The target was a DUF736 domain-containing protein from Alphaproteobacteria.

Target sequence: MIRLGTFTRTTNGFFGQITTFLMEDDLSILPIEDPATENTPDYRVLRGLEDDAIQVGCAWARQGERIGLWLAVMIDDPLFARPLRARLLPDRDEHDTFHLVWNRPRTPS

Starting minibinder sequence: LFEAYMKILRRMDRFLKEQTETGNAAKDLVEWMQENLEHSEKQAKLMKNKKEKKELLKAIKKHKVVVNAEMAKVLARMAAGEDEDDDEEEALLN

Structure prediction before any mutation:
Amino acid sequence: MIRLGTFTRTTNGFFGQITTFLMEDDLSILPIEDPATENTPDYRVLRGLEDDAIQVGCAWARQGERIGLWLAVMIDDPLFARPLRARLLPDRDEHDTFHLVWNRPRTPS
Amino acid sequence: LFEAYMKILRRMDRFLKEQTETGNAAKDLVEWMQENLEHSEKQAKLMKNKKEKKELLKAIKKHKVVVNAEMAKVLARMAAGEDEDDDEEEALLN
Repeated sequence: MIRLGTFTRTTNGFFGQITTFLMEDDLSILPIEDPATENTPDYRVLRGLEDDAIQVGCAWARQGERIGLWLAVMIDDPLFARPLRARLLPDRDEHDTFHLVWNRPRTPS
Repeated sequence: LFEAYMKILRRMDRFLKEQTETGNAAKDLVEWMQENLEHSEKQAKLMKNKKEKKELLKAIKKHKVVVNAEMAKVLARMAAGEDEDDDEEEALLN
């Protein structure tokens, strides 16, 4: 399990920092109000603060049986070999704390 | 673009130092770094500024040696020791 950062859930979205060898920035994960289709992302991922914010990715809401809400996060940049895929998972004890975790998908055997 | 790639290389050194995991997680991290070094090399070869291109390619080659040596250490530990299982992550999602 590779940990990429810690985020705080608010009424306006999720806010925190990402720290990897590819990116070290403040991120905002903000809801998209009017999704066009069922496969449309539920959130946009922004890098930077307010007026300087740049969209770098998106996220989809998921519902786990035991953990409840979590996000499937995708971030891309020309510097990356492939899109960075991660999971935003709720903290076990703190309601509004979420952890961004990167893992390579397992190869089916 | 040059400065962005140089930042990645510096962060790789720091990230390797801070990550002490073993087994499949350690292997996955080093593979992730190797993949991005290959990508960075491909992109560096397309650069127009010849001085920056040469300097960046030299730095990438140096970091490939370091990351490949770390992979060899990780693989040796896995062959000599017990493999880790990621059941904890599956439990969190189920």

No experiments stand behind these structures or binding outcomes; all are computed predictions.

## Mutant 1: I8F/R11A/E89N

In the starting binder, I8 lay against target L22 and L79, and E89 touched target M1 and paired with R87. Binder R11 hydrogen-bonded to the target backbone at F21 and L22 and contacted M23 and E24. The I8F/R11A/E89N mutant was predicted to be less able to bind and was discarded. The phenylalanine reached target F21, L79 and F80, but the alanine touched only F21, and the asparagine formed no salt bridge. The lost polar interactions may have outweighed the added aromatic packing.

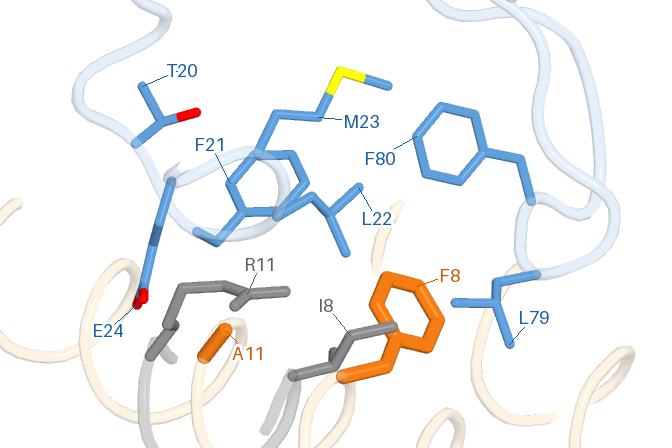
R11A and I8F near target F21, L22 and L79, with old side chains gray, new ones orange and target residues blue. Throughout, dashed lines are the polar contacts of just the one model drawn; only those that persist from model to model count as bonds in the text.

## Mutant 2: R14K/L92E

Binder R14 formed a salt bridge with target E24, while binder L92 grazed target M1, I67 and R92. R14K/L92E was expected to make binding neither stronger nor weaker, so the starting design was retained. The lysine scarcely reached target E24, and the glutamate lay against target R66. The original salt bridge may have contributed little, or new contacts may have offset its loss.

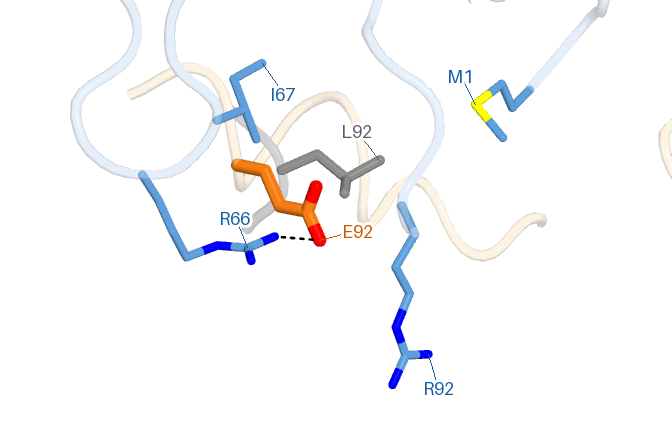
L92E with target M1, R66, I67 and R92.

## Mutant 3: L1I/H39Y

Binder L1 brushed target L79. H39, in binder helix 2, rested on target F80 and A81 and hydrogen-bonded to the backbone of P78 and F80. The computed effect of L1I/H39Y was favorable, and it became the best design so far. The tyrosine kept the bond to target P78, lost that to F80, and spread across L79, F80 and A81. Because the isoleucine made no lasting contact, broader coverage of this target loop by the larger ring was the likelier explanation, although neither mutation was tested alone.

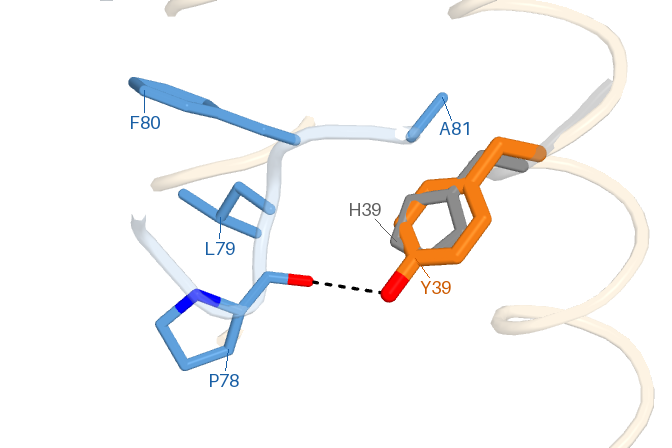
H39Y with target P78, L79, F80 and A81.

## Mutant 4: Y5N/E31D/E89L

Binder Y5 lay against target L79, while binder E31 and E89 formed salt bridges with target R104 and R87, respectively. Modelled binding moved downward after Y5N/E31D/E89L, and the mutant was dropped. The asparagine only skimmed target L79, the shorter aspartate lost R104, and the leucine touched M1 instead of R87. Reduced nonpolar coverage and lost charge pairing could both have contributed.

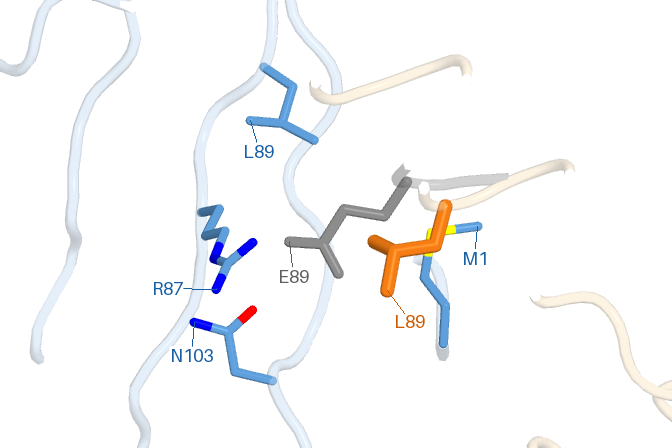
E89L with target M1, R87, L89 and N103.

## Mutant 5: N36S/Y39F

Binder N36 contacted target F21 and L22 and bonded to the L79 backbone; binder Y39 bonded to the backbone of target P78. N36S/Y39F was predicted to give a binder equivalent to the best design so far and was not adopted. Both hydrogen bonds disappeared, but the serine still touched target F21 and the phenylalanine still covered L79 to A81. Ring packing may therefore have mattered more here than those bonds.

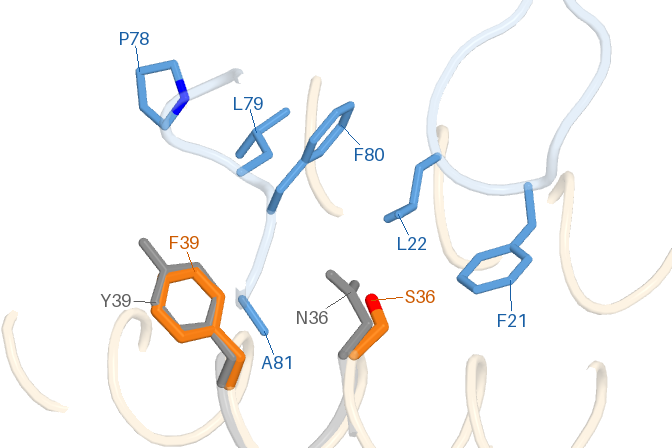
Y39F and N36S with target F21, L22 and P78 to A81.

## Mutant 6: I8R/M12F/M33S

Binder I8 contacted target L22 and L79, and binder M12 and M33 both lay against target F21. For I8R/M12F/M33S, predicted affinity declined sharply, and the mutant was rejected. It could not be placed reliably on the target, so its contacts were unknown. A charge among leucines, a rigid ring and a small polar residue could each have disrupted this hydrophobic cluster.

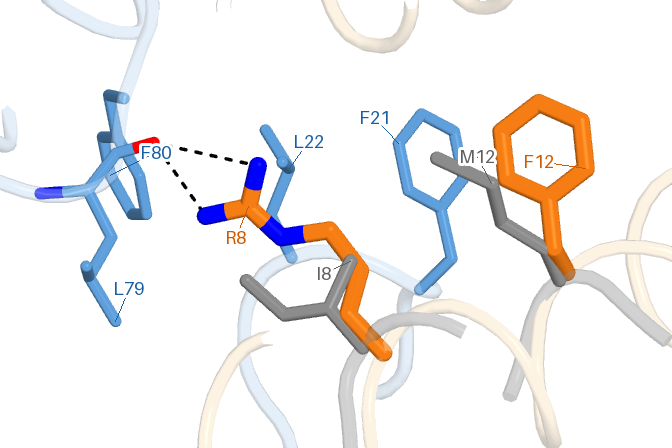
I8R and M12F with target F21, L22, L79 and F80.

## Mutant 7: I1L/L92E

Binder I1 had no persistent target contact, and binder L92 rested on target L89. The I1L/L92E mutant was predicted to be just as able to bind and was not carried forward. The restored leucine brushed target L79, and the glutamate found no stable partner. Both positions appeared peripheral, consistent with Y39 underlying the earlier gain.

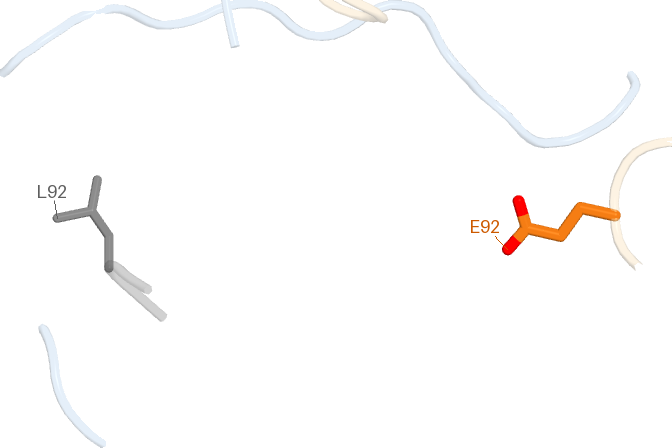
L92E, with the old binder superimposed on the new pose and no target residue near enough to draw.

## Mutant 8: L29M/W32Y

In binder helix 2, L29 touched target I2 and F21, while W32 sat among target I2, L4, F21, L22, L84 and W102. L29M/W32Y was expected to make binding much weaker and was discarded. The methionine added contact with target W102; the tyrosine gained R82 but lost I2 and L4. A smaller, more polar ring probably suited this hydrophobic site less well, though an effect of L29M could not be excluded.

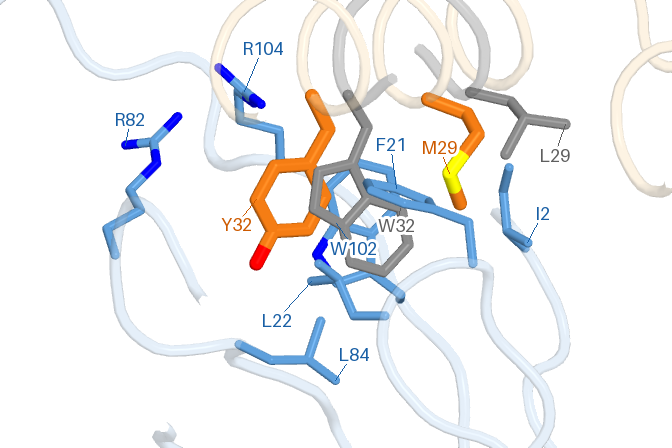
W32Y and L29M with target I2, F21, L22, R82, L84 and W102.

## Mutant 9: W32N/N36I

This mutant replaced the same tryptophan along with binder N36, which touched target F21 and L22 and bonded to the L79 backbone. The computed effect of W32N/N36I was strongly unfavorable, leaving the best design so far unchanged. The new asparagine retained only target F21 and W102, while the isoleucine preserved packing but lost the hydrogen bond. Removing a large ring from a nonpolar site was a plausible cause, possibly compounded by N36I.

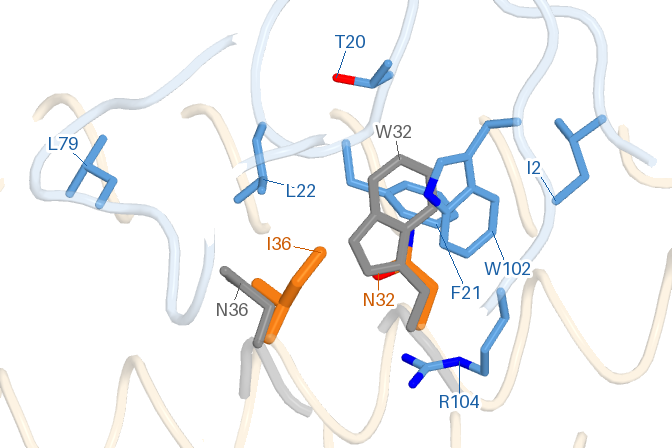
W32N and N36I with target F21, L22, L79 and W102.

## Mutant 10: R11M/Y39W

Binder R11 hydrogen-bonded to the target backbone at F21 and L22, and binder Y39 lay along target P78 to A81. Modelled binding moved steeply downward after R11M/Y39W, which was rejected. No dependable bound arrangement emerged. A methionine side chain cannot donate arginine's hydrogen bonds, and tryptophan may have been too bulky for the loop, but neither explanation could be checked against contacts.

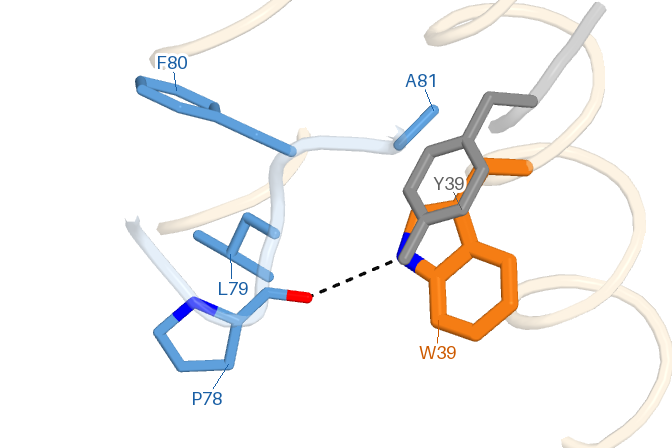
Y39W with target P78, L79, F80 and A81.

## Mutant 11: E21Y/K27Q/V66I

Binder E21 in a loop, K27 in helix 2 and V66 in helix 3 all lacked sustained target contacts. E21Y/K27Q/V66I was predicted to give a better binder and became the best design so far. The tyrosine settled against target I2 and hydrogen-bonded to the R3 backbone, while binder L29 and W32 gave up their contacts with target I2. The other new residues remained unengaged. The added attachment to a target strand probably explained the gain, although E21Y was not isolated.

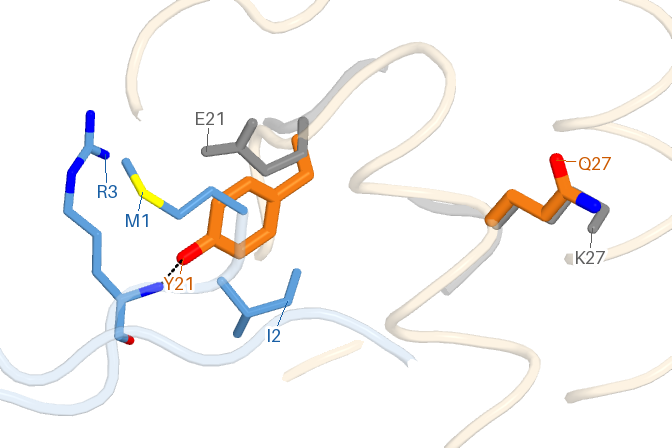
E21Y and K27Q with target M1, I2 and R3.

## Mutant 12: Y5W/R11L/A91Q

Binder Y5 contacted target L79, binder R11 bonded to the backbone of target F21 and L22, and binder A91 grazed target R92. For Y5W/R11L/A91Q, predicted affinity declined, and the mutant was dropped. The tryptophan stayed on target L79, and the glutamine had no regular partner. The leucine touched target F21, M23 and E24 without hydrogen bonding. Together with the earlier R11 mutants, this suggested that nonpolar contact could not replace the backbone bonds.

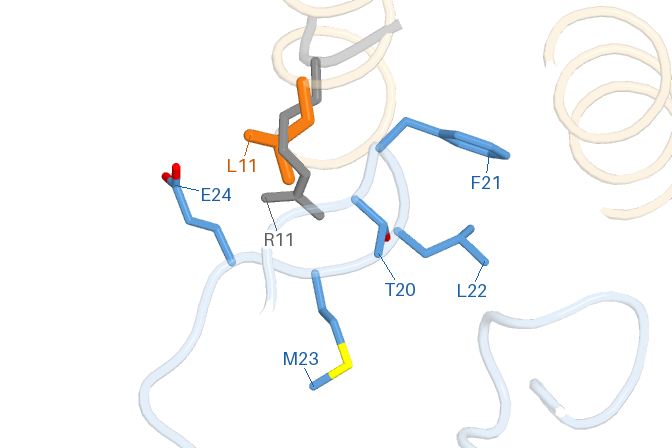
R11L with target T20 to E24.

## Mutant 13: A4I/Y21F

Binder A4 lay against target L79, and binder Y21 engaged target I2 and the R3 backbone. The A4I/Y21F mutant was predicted to be far less able to bind and was discarded. The isoleucine remained on target L79, but the phenylalanine made no lasting contact, and binder R11 also lost its backbone bonds. The tyrosine hydroxyl may have held the ring in place; alternatively, extra bulk at binder position 4 may have displaced helix 1.

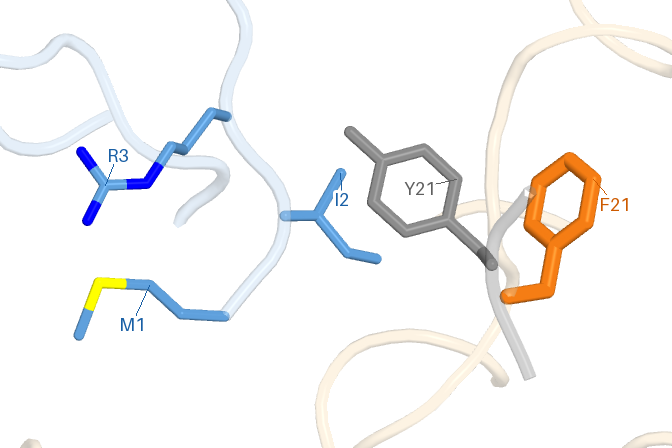
Y21F with target M1, I2 and R3.

## Mutant 14: Y21H/W32L

Binder Y21 contacted target I2 and R3, while binder W32 lay among target L4, T20, F21, L22, L84 and W102. Y21H/W32L was expected to weaken binding and was not kept. The histidine touched target I2 without bonding to R3, and the leucine no longer reached L4, T20 or L84. Both smaller side chains seemed to be only partial substitutes.

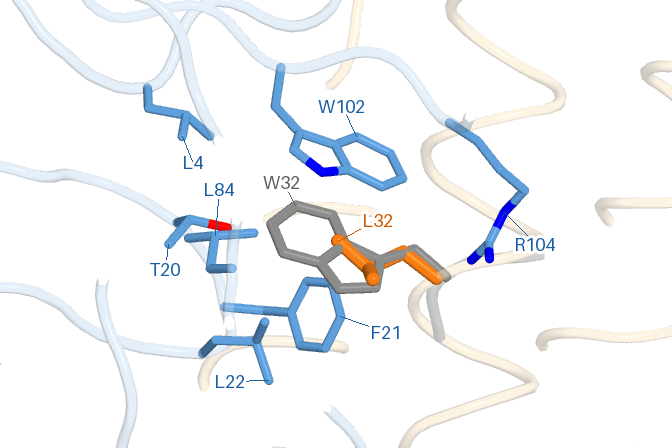
W32L with target L4, T20, F21, L22, L84 and W102.

## Mutant 15: N36Q/Y39F

Binder N36 now touched target F21 and L22 without a hydrogen bond, while binder Y39 still bonded to target P78. The computed effect of N36Q/Y39F was neutral, and the best design so far stood. The longer glutamine reached target F80 and bonded to the backbone of L79 and A81. The phenylalanine kept its packing but lost the P78 bond, and binder I8 and E35 lost some packing. Gains and losses may have cancelled.

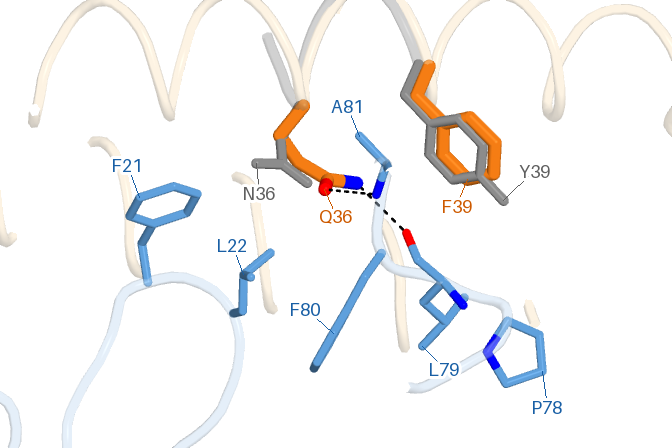
N36Q and Y39F with target F21, L22 and P78 to A81.

## Mutant 16: L92E/L93N

In binder helix 4, L92 skimmed target I67 and P90, and L93 rested on target L89. Modelled binding moved neither up nor down after L92E/L93N, which was not adopted. The glutamate had no stable contact, and the asparagine only brushed target W70. These leucines apparently contributed little to the interface.

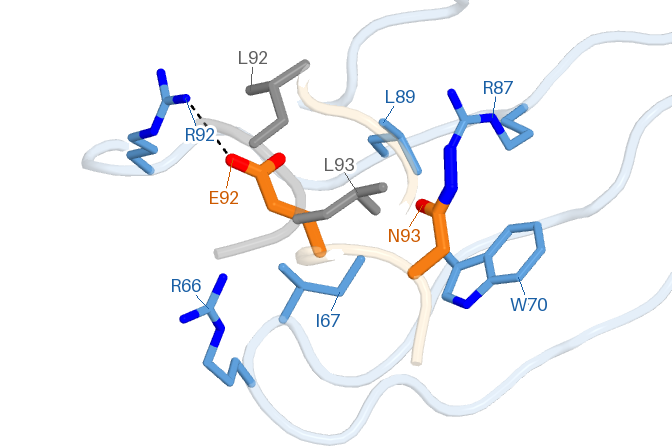
L92E and L93N near target I67, W70 and L89, with the old binder superimposed on the new pose.

## Mutant 17: I8V/N36S

Binder I8 contacted target L22 and L79, and binder N36 contacted target F21 and L22. Relative to the best design so far, I8V/N36S was predicted to give a better binder, and it was adopted. The valine retained only target L22 and the serine only F21, so the contacts did not explain the gain. Smaller side chains may have let the helices seat more comfortably, although N36S had been neutral when paired with Y39F.

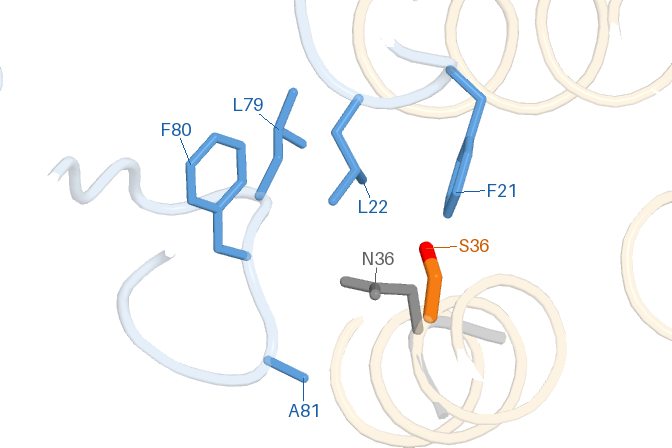
N36S with target F21, L22, L79, F80 and A81.

## Final design

The best design overall was mutant 17, which carried L1I/I8V/E21Y/K27Q/N36S/H39Y/V66I. It was predicted to bind far better than the starting design, and its interface was modelled with confidence.

Final sequence: IFEAYMKVLRRMDRFLKEQTYTGNAAQDLVEWMQESLEYSEKQAKLMKNKKEKKELLKAIKKHKVIVNAEMAKVLARMAAGEDEDDDEEEALLN

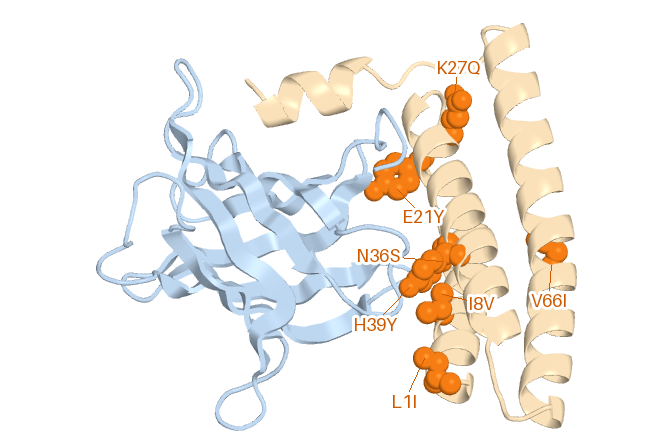
The final complex, with the target pale blue, the binder pale orange and side chains that differ from the start as orange spheres.

## What the predictions favored

The predictions favored hydrophobic coverage of the target loops at F21–L22 and P78–A81 by binder helices 1 and 2. Binder W32 appeared central, reaching target L4, L84 and W102, while binder M12, F15, L29 and M33 surrounded target F21. The preferred binder also hydrogen-bonded to the target backbone through R11 and Y21. It carried tyrosine at position 39, where phenylalanine seemed tolerated, and the compact pair of valine at 8 and serine at 36.

Every mutant that replaced binder R11, Y21 or W32 was predicted to bind worse, though each carried other mutations too. With the same caveat, the results argued against adding charged or small polar residues at binder positions 8 and 33, enlarging positions 4 or 39 further, or giving up the Y5 packing together with the E31 and E89 salt bridges. Binder positions 1, 92 and 93 appeared permissive, and position 14 accepted lysine.